# Tuning an antibody Fv against the C1q domain of human C1q subunit A

The target is the C1q domain of human complement C1q subcomponent subunit A: KDQPRPAFSAIRRNPPMGGNVVIFDTVITNQEEPYQNHSGRFVCTVPGYYYFTFQVLSQWEICLSIVSSSRGQVRRSLGFCDTTNKGLFQVVSGGMVLQLQQGDQVWVEKDPKKGHIYQGSEADSVFSGFLIFPSA

The starting antibody Fv is: VH: EVQLVQSGAEVKKPGSSVKVSCKASGYTDDDTLISWVRQAPGQGLEWMGEINPSSGDTYYAQKFQGRVTITADESTSTAYMELSSLRSEDTAVYYCARSYSDETVFLYWGQGTLVTVSS VL: NFMLTQPHSVSESPGKTVTISCTRSSGSIGFNNVQWYQQRPGSAPTTVIYRDKQRFSGVPDRFSGSIDSSSNSASLTISGLKTEDEADYYCQSFDGYIYGYVFGGGTKLTVL

The predicted pose of the binder on its target:
């Protein structure tokens, strides 16, 4: 059976300002185009088990969550945080496996109180995801 | 469009306090920061501190630590800066400015409030 | 703690190009975004450039920002100078060690 193989990685170069959805505006890979770089959301077309991960740079306090929605219900990981604040480049990383249905969405959210995300040319922040295996 | 409207000019005596207000239109997001920046006559811009009006969290420049208090009233979309123990060198125009929590730019500025400290 | 140093004044004729420098005293200029503000006499500052090189909404494309890591500086370049560009210009960045915002001393641009 010829099934789609969704996979993406996107980085931040010049994302829109404001809001708590972390938008990775520049696509590196977007096989089957599941990632909507204007909104920062992955949209599931193939039901199955997916791995999502992010590596986000900061120079101050940062807490991020992997968020999913299905039919109006939103689920949010506990925060992935780095609260060290010395002006050094720090990477917060998170990842999780999610079972998704068609139409489900996944994105990264910042805590507005601890939402420092590096903007600059010295390094990239990235969000990636891919299908591990489809479900019935 | 975001608009920041500040309270009117004030004349104060040394040793007293001043409280300047900054009312924001469109003051609705929990990722909004309001900063206070001052400018003495003929001088440059100097950051004083900031508040996240949604959380109440504040940061103050070291120079003003202990003398400045920044507060916000989310119900009126108004931030306040209070500077105590005024000296003649505190004579300046005080600006409020808006940014986002993941940005370091001051996108929108209030019109400024002149505070004059004289005997 | 770093400082941002700008020339006190620059001048140039209408139609010409001027560059205003902003030198960072310690740590790389590339570590933190540099912003540029314009302040006309009697007015509040307005944003010209953010994220080193991005023009704010409504800013003409004759304004541009750049970073030079070899001199550890940022620059605001204004081409096709107009008399309306006469203003004070400030650079600004963020210092994550102290959680503070740093402004340059400002540059008075005169268009003669």
């Amino acid at each position: 059976k010829d099934q789609p193989r969704p996979a993406f990685s996107a980085i931040r170069r010049n994302p829109p300002m404001g809001g708590n959805v972390v938008i990775f505006d520049t696509v590196i890979t977007n096989q089957e185009e599941p990632y909507q770089n204007h909104s920062g959301r992955f949209v599931c077309t193939v039901p199955g088990y997916y791995y999502f991960t992010f590596q986000v740079l900061s120079q101050w306090e940062i807490c991020l969550s992997i968020v999913s929605s299905s039919r109006g219900q939103v689920r949010r990981s506990l925060g992935f945080c780095d609260t060290t604040n010395k002006g050094l480049f720090q990477v917060v990383s998170g990842g999780m496996v999610l079972q998704l249905q068609q139409g489900d969405q996944v994105w990264v959210e910042k805590d507005p109180k601890k939402g420092h995300i590096y903007q600059g040319s010295e390094a990239d922040s990235v969000f990636s995801g891919f299908l591990i295996f489809p479900s019935a | 469009e975001v608009q920041l409207v500040q309270s009117g000019a004030e004349v104060k005596k040394p040793g007293s306090s001043v409280k300047v207000s900054c009312k924001a239109s469109g003051y609705t997001d929990d990722d909004t920061l309001i900063s206070w920046v001052r400018q003495a006559p003929g001088q440059g811009l100097e950051w004083m501190g900031e508040i996240n009006p949604s959380s109440g969290d504040t940061y103050y420049a070291q120079k003003f630590q202990g003398r400045v208090t920044i507060t916000a009233d989310e119900s009126t979309s108004t931030a306040y800066m209070e500077l105590s123990s005024l000296r003649s060198e505190d004579t300046a125009v005080y600006y409020c400015a808006r940014s986002y929590s993941d940005e370091t730019v001051f996108l929108y500025w209030g019109q400024g409030t002149l505070v004059t400290v004289s005997s | 703690n770093f400082m941002l140093t700008q020339p006190h004044s620059v001048s140039e004729s209408p139609g010409k190009t001027v560059t205003i420098s902003c030198t960072r005293s310690s740590g790389s200029i590339g570590f933190n975004n540099v912003q540029w503000y314009q302040q006309r006499p009697g007015s509040a500052p307005t944003t010209v450039i953010y994220r080193d090189k991005q023009r704010f909404s409504g800013v003409p494309d004759r304004f541009s920002g750049s970073i030079d890591s070899s001199s550890n500086s940022a620059s605001l370049t204004i081409s096709g100078l107009k008399t309306e560009d006469e203003a004070d210009y400030y650079c600004q960045s963020f210092d994550g060690y102290i959680y503070g915002y740093v402004f340059g001393g400002g540059t008075k641009l005169t268009v003669l």

Numbering runs sequentially along each chain. Binder residues carry a VH or VL label, and unlabelled residues belong to the target.

The site is mostly loops. Met17 offers a hydrophobic side chain to both antibody chains, while nearby Asn14 and Pro15 hydrogen-bond with CDR-L2. Positively charged Lys110 faces VH, Trp60 meets a tyrosine from each chain, and the stretch from Tyr118 to Glu122 runs beside CDR-L1.

All structures and mutation effects here come from computational prediction, not measurement.

## Round 1: VH Asn52Glu, VH Asp102Gln and VL Asn33Ser

This variant ranks lower than the start, which remains the working design. VH Glu52 and VH Gln102 add hydrogen bonds to the backbones of Lys113 and Gly19, respectively. However, CDR-H3 loses a negative charge beside Lys110, and the smaller VL Ser33 keeps its bond to Gln119 without packing there. Those costs may outweigh the new bonds.

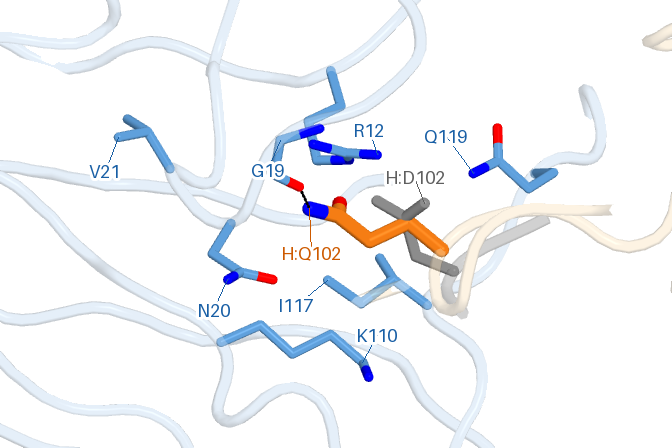
VH Asp102Gln is shown with Gly19, Lys110 and Gln119, with the old side chain gray, the new one orange and target residues blue. These views use one predicted model apiece and draw its polar contacts as dashes; the text goes by what most predictions agree on, which may be fewer bonds.

## Round 2: VH Asp102His, VL Arg51Ile and VL Tyr97Trp

The result is a large predicted loss, and the mutations are dropped. Beforehand, VH Asp102 rests against Lys110, VL Tyr97 touches Leu88, and VL Arg51 hydrogen-bonds to Asn14 and the Pro15 backbone. Isoleucine's side chain cannot make those bonds, but the variant's placement is too uncertain to show what happens.

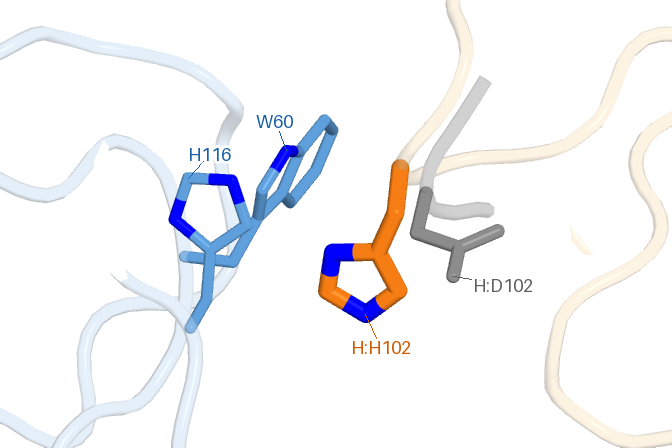
VH Asp102His is shown with Trp60 and His116, with the old binder overlaid on the new pose.

## Round 3: VL Phe31Arg

Predicted affinity is higher, and this becomes the working design. The CDR-L1 phenylalanine lies against Phe89, whereas arginine forms a salt bridge with Glu122. VL Ser28 also gains a hydrogen bond to Glu122, and VH Asp102 pairs its charge with Lys110. This lone mutation earns the credit, probably by giving an acidic target residue a positive partner.

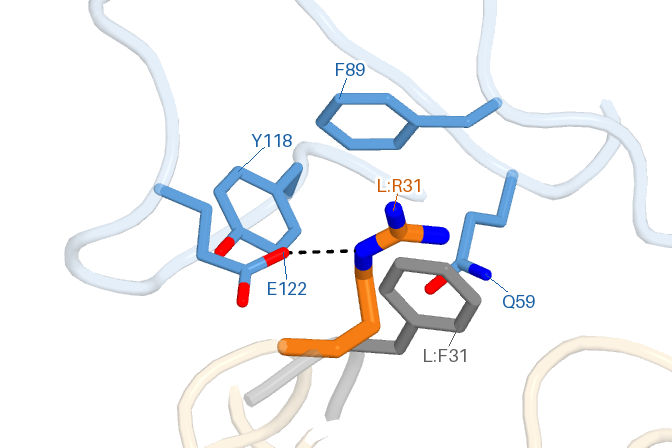
VL Phe31Arg is shown with Phe89, Tyr118 and Glu122.

## Round 4: VL Arg51Tyr and VL Gly96Val

This variant is expected to be a much weaker binder and is set aside. VL Tyr51 contacts Met17 and Gln119 but loses arginine's hydrogen bonds to Asn14 and Pro15. In CDR-L3, VL Val96 trades glycine's backbone bond to Trp60 for packing against Gln59, Trp60 and Gly87. Round 2 also removes VL Arg51, which suggests that it matters, though neither round isolates it.

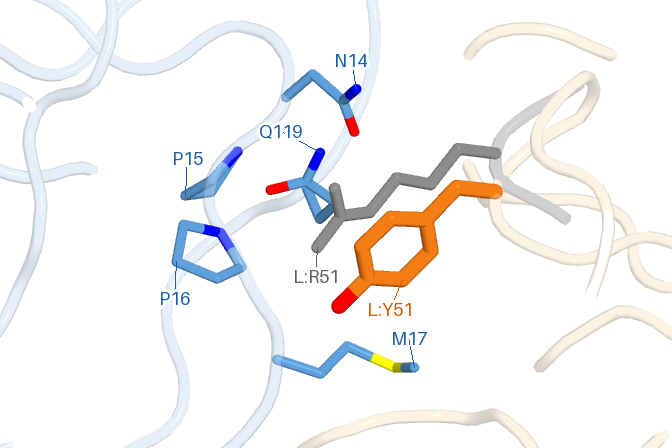
VL Arg51Tyr is shown with Asn14, Pro15, Met17 and Gln119.

## Round 5: VL Asn33Phe and VL Tyr99Arg

The pair brings a predicted gain, and both mutations are carried forward. VL Phe33 bonds to Gln119 through its backbone instead of its side chain, and extends its packing to Gly120. A flat ring may suit the backbone that glycine leaves exposed. VL Arg99 stays against Trp60 but loses tyrosine's contacts with His116, so the phenylalanine seems the likelier contributor.

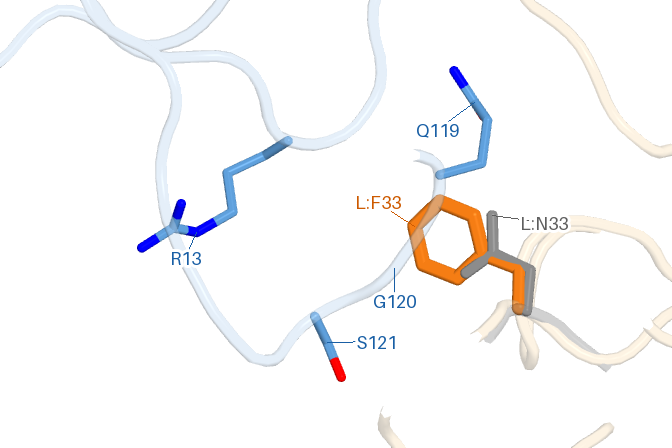
VL Asn33Phe is shown with Gln119, Gly120 and Ser121.

## Round 6: VL Gly30Arg and VL Phe33Leu

Predicted affinity falls, so the working design stands. VL Leu33 still covers Gln119 and Gly120, but the backbone-to-backbone bond with Gln119 disappears. VL Arg30 loses a similar bond with Ser121, and two neighbouring hydrogen bonds to Glu122 go as well. CDR-L1 appears to fit less closely, and either mutation could be responsible.

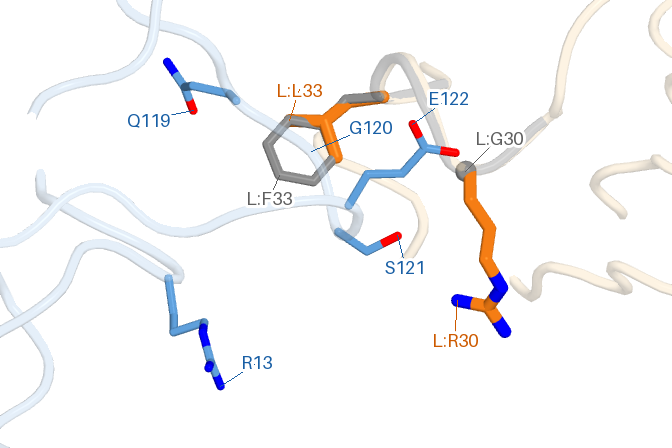
VL Gly30Arg and VL Phe33Leu are shown with the target loop from Gln119 to Glu122.

## Round 7: VL Gly30Tyr and VL Gln54Ser

The ranking hardly moves, and neither mutation is kept. VL Tyr30 packs against Ser121 and extends the backbone bonding to Glu122. In CDR-L2, the shorter VL Ser54 preserves the hydrogen bond to Asn14 but gives up the packing. The effects may cancel, or both may be small.

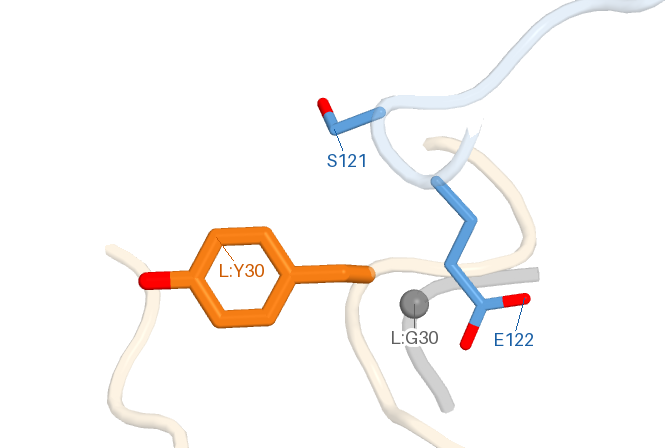
VL Gly30Tyr is shown with Ser121 and Glu122.

## Round 8: VH Leu107Pro and VL Arg99Tyr

This combination ranks higher and becomes the working design. Restoring VL Tyr99 recovers the packing and hydrogen bond with His116 while keeping Trp60, and VL Gly96 regains its bond to Trp60. VH Pro107 touches Met17 just as leucine does. Proline may stiffen CDR-H3, but its contribution cannot be separated from the tyrosine's.

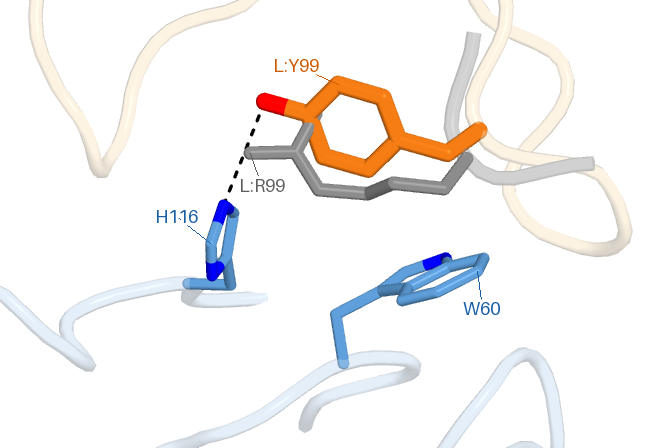
VL Arg99Tyr is shown with Trp60 and His116.

## Round 9: VH Tyr100Leu, VH Val105Tyr and VL Gly30Lys

Predicted affinity is far lower, and all three are discarded. In CDR-H3, VH Leu100 keeps Met17 but loses Gly18, while VH Tyr105 puts a much larger group where valine meets Met17. VL Lys30 retains a backbone bond to Ser121. Elsewhere, CDR-H1 loses hydrogen bonds to Gly19 and Asn20, so reshaping the surface around Met17 may disturb its neighbours.

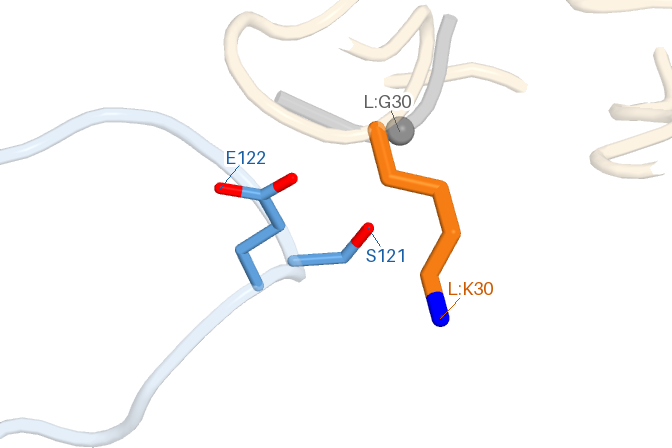
VL Gly30Lys is shown with Ser121 and Glu122.

## Round 10: VH Asp30Asn and VH Asp31Asn

Predicted affinity is essentially unchanged, and the aspartates stay. The two CDR-H1 amides preserve the hydrogen bonds to Asn20 and the Gly19 backbone, although VH Asn31 loses the salt bridge with Lys110. Negative charge seems dispensable here, perhaps because VH Asp102 also lies beside that lysine.

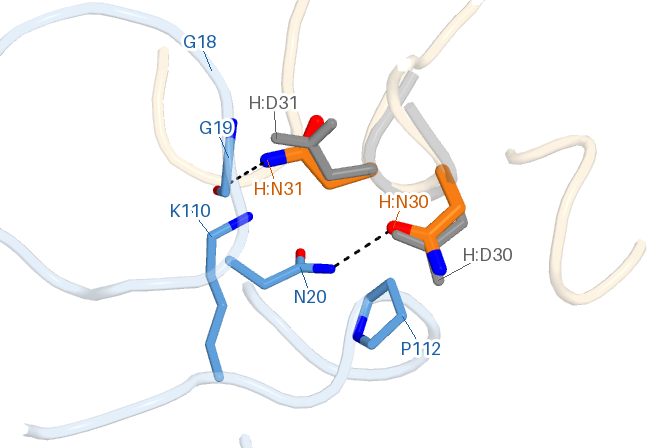
VH Asp30Asn and VH Asp31Asn are shown with Gly19, Asn20, Lys110 and Pro112.

## Round 11: VL Gly30His and VL Tyr50Ile

The variant ranks about level with the working design and is not adopted. VL His30 adds hydrogen bonds with Ser121 and Glu122, and the framework residue VL Ile50 maintains tyrosine's contact with Met17. Meanwhile, VL Arg51 and VL Gln54 lose their bonds to Asn14, possibly offsetting the additions.

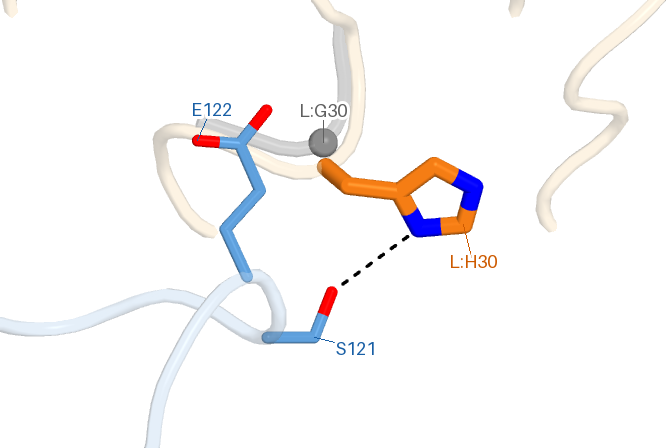
VL Gly30His is shown with Ser121 and Glu122.

## Round 12: VL Asn32Asp and VL Phe33Asn

There is no clear predicted gain or loss, so the working design is unchanged. VL position 32 only grazes the target with either side chain. VL Asn33 holds on to Gln119 but gives up the ring's packing against Gly120 and Ser121. This tempers the reading of round 5: phenylalanine is not essential, at least alongside VL Asp32.

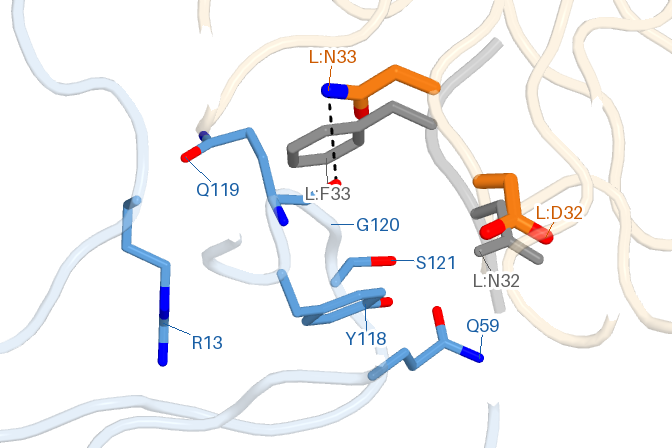
VL Asn32Asp and VL Phe33Asn are shown with Gln59 and the target loop from Tyr118 to Ser121.

## Round 13: VL Gly30Arg, VL Asn32Asp and VL Tyr97Ser

The trio is expected to make a stronger binder and joins the working design. VL Arg30 keeps glycine's backbone bonds to Ser121, adds a side-chain bond to that residue's backbone and lies against Glu122. VL positions 32 and 97 make only glancing contact before and after.

Arginine near an acid is a plausible explanation, but the same mutation is part of the predicted loss in round 6. Its value may depend on its neighbours, which here include VL Phe33 and VL Asp32.

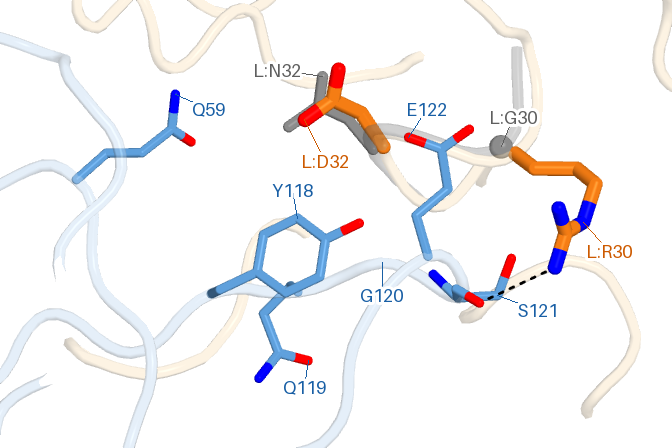
VL Gly30Arg and VL Asn32Asp are shown with Gln59 and the target loop from Tyr118 to Glu122.

## Round 14: VH Asp31Tyr and VH Tyr100Ala

The pair ranks about the same and is left out. VH Tyr31 exchanges aspartate's Lys110 contact and Gly19 hydrogen bond for a bond to Asn20 and packing across Gly19, Asn20 and Pro112. VH Ala100 no longer reaches Met17 or Gly18. Either the new ring compensates for the missing one, or VH Tyr100 matters less than its contacts suggest.

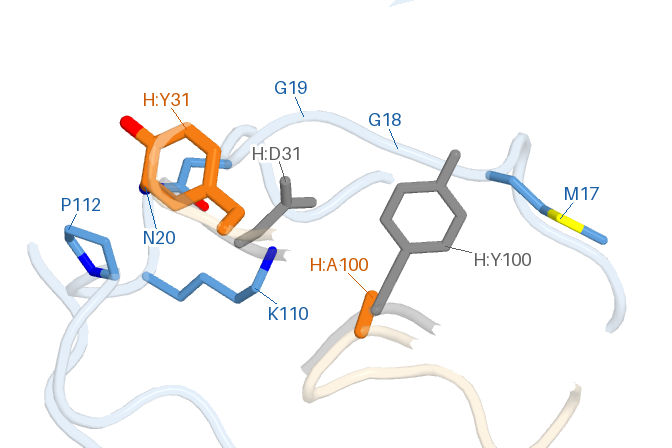
VH Asp31Tyr and VH Tyr100Ala are shown with Met17, Gly18, Gly19, Asn20 and Pro112.

## The final design

The best design overall comes from round 13 and ranks far higher than the start. It carries VH Leu107Pro and the VL mutations Gly30Arg, Phe31Arg, Asn32Asp, Asn33Phe and Tyr97Ser, and its interface is predicted with confidence.

Its sequence is: VH: EVQLVQSGAEVKKPGSSVKVSCKASGYTDDDTLISWVRQAPGQGLEWMGEINPSSGDTYYAQKFQGRVTITADESTSTAYMELSSLRSEDTAVYYCARSYSDETVFPYWGQGTLVTVSS VL: NFMLTQPHSVSESPGKTVTISCTRSSGSIRRDFVQWYQQRPGSAPTTVIYRDKQRFSGVPDRFSGSIDSSSNSASLTISGLKTEDEADYYCQSFDGSIYGYVFGGGTKLTVL

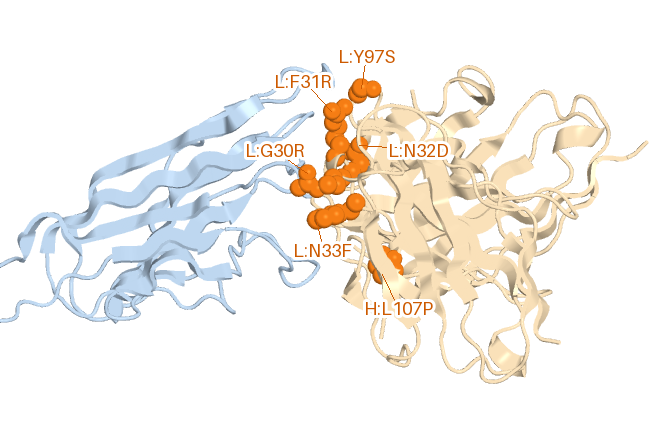
The final complex is shown with the target pale blue, the binder pale orange and side chains that differ from the start as orange spheres.

## What this target wants from a binder

The predictions most clearly favor a positive partner for Glu122, supplied by VL Arg31. Around it, they favor a CDR-L1 that hydrogen-bonds along the Gln119 to Ser121 backbone. VL Arg30 and VL Phe33 suit this arrangement, though both positions accept alternatives in some combinations.

Elsewhere, the favored design places the hydrogen-bond donor VL Arg51 at Asn14 and Pro15, and acidic VH Asp102 at Arg12 and Lys110. Aromatic VH Tyr59 and VL Tyr99 meet Trp60, while compact, nonpolar VH Val105 and VH Pro107 meet Met17. VH positions 30 and 31 tolerate neutral hydrogen-bonding residues.

The predictions argue against replacing VL Arg51 with a hydrophobic or aromatic residue, removing the charge of VH Asp102, or enlarging VH Val105 or VL Gly96. Each of these cautions is an inference from mutations made in combination.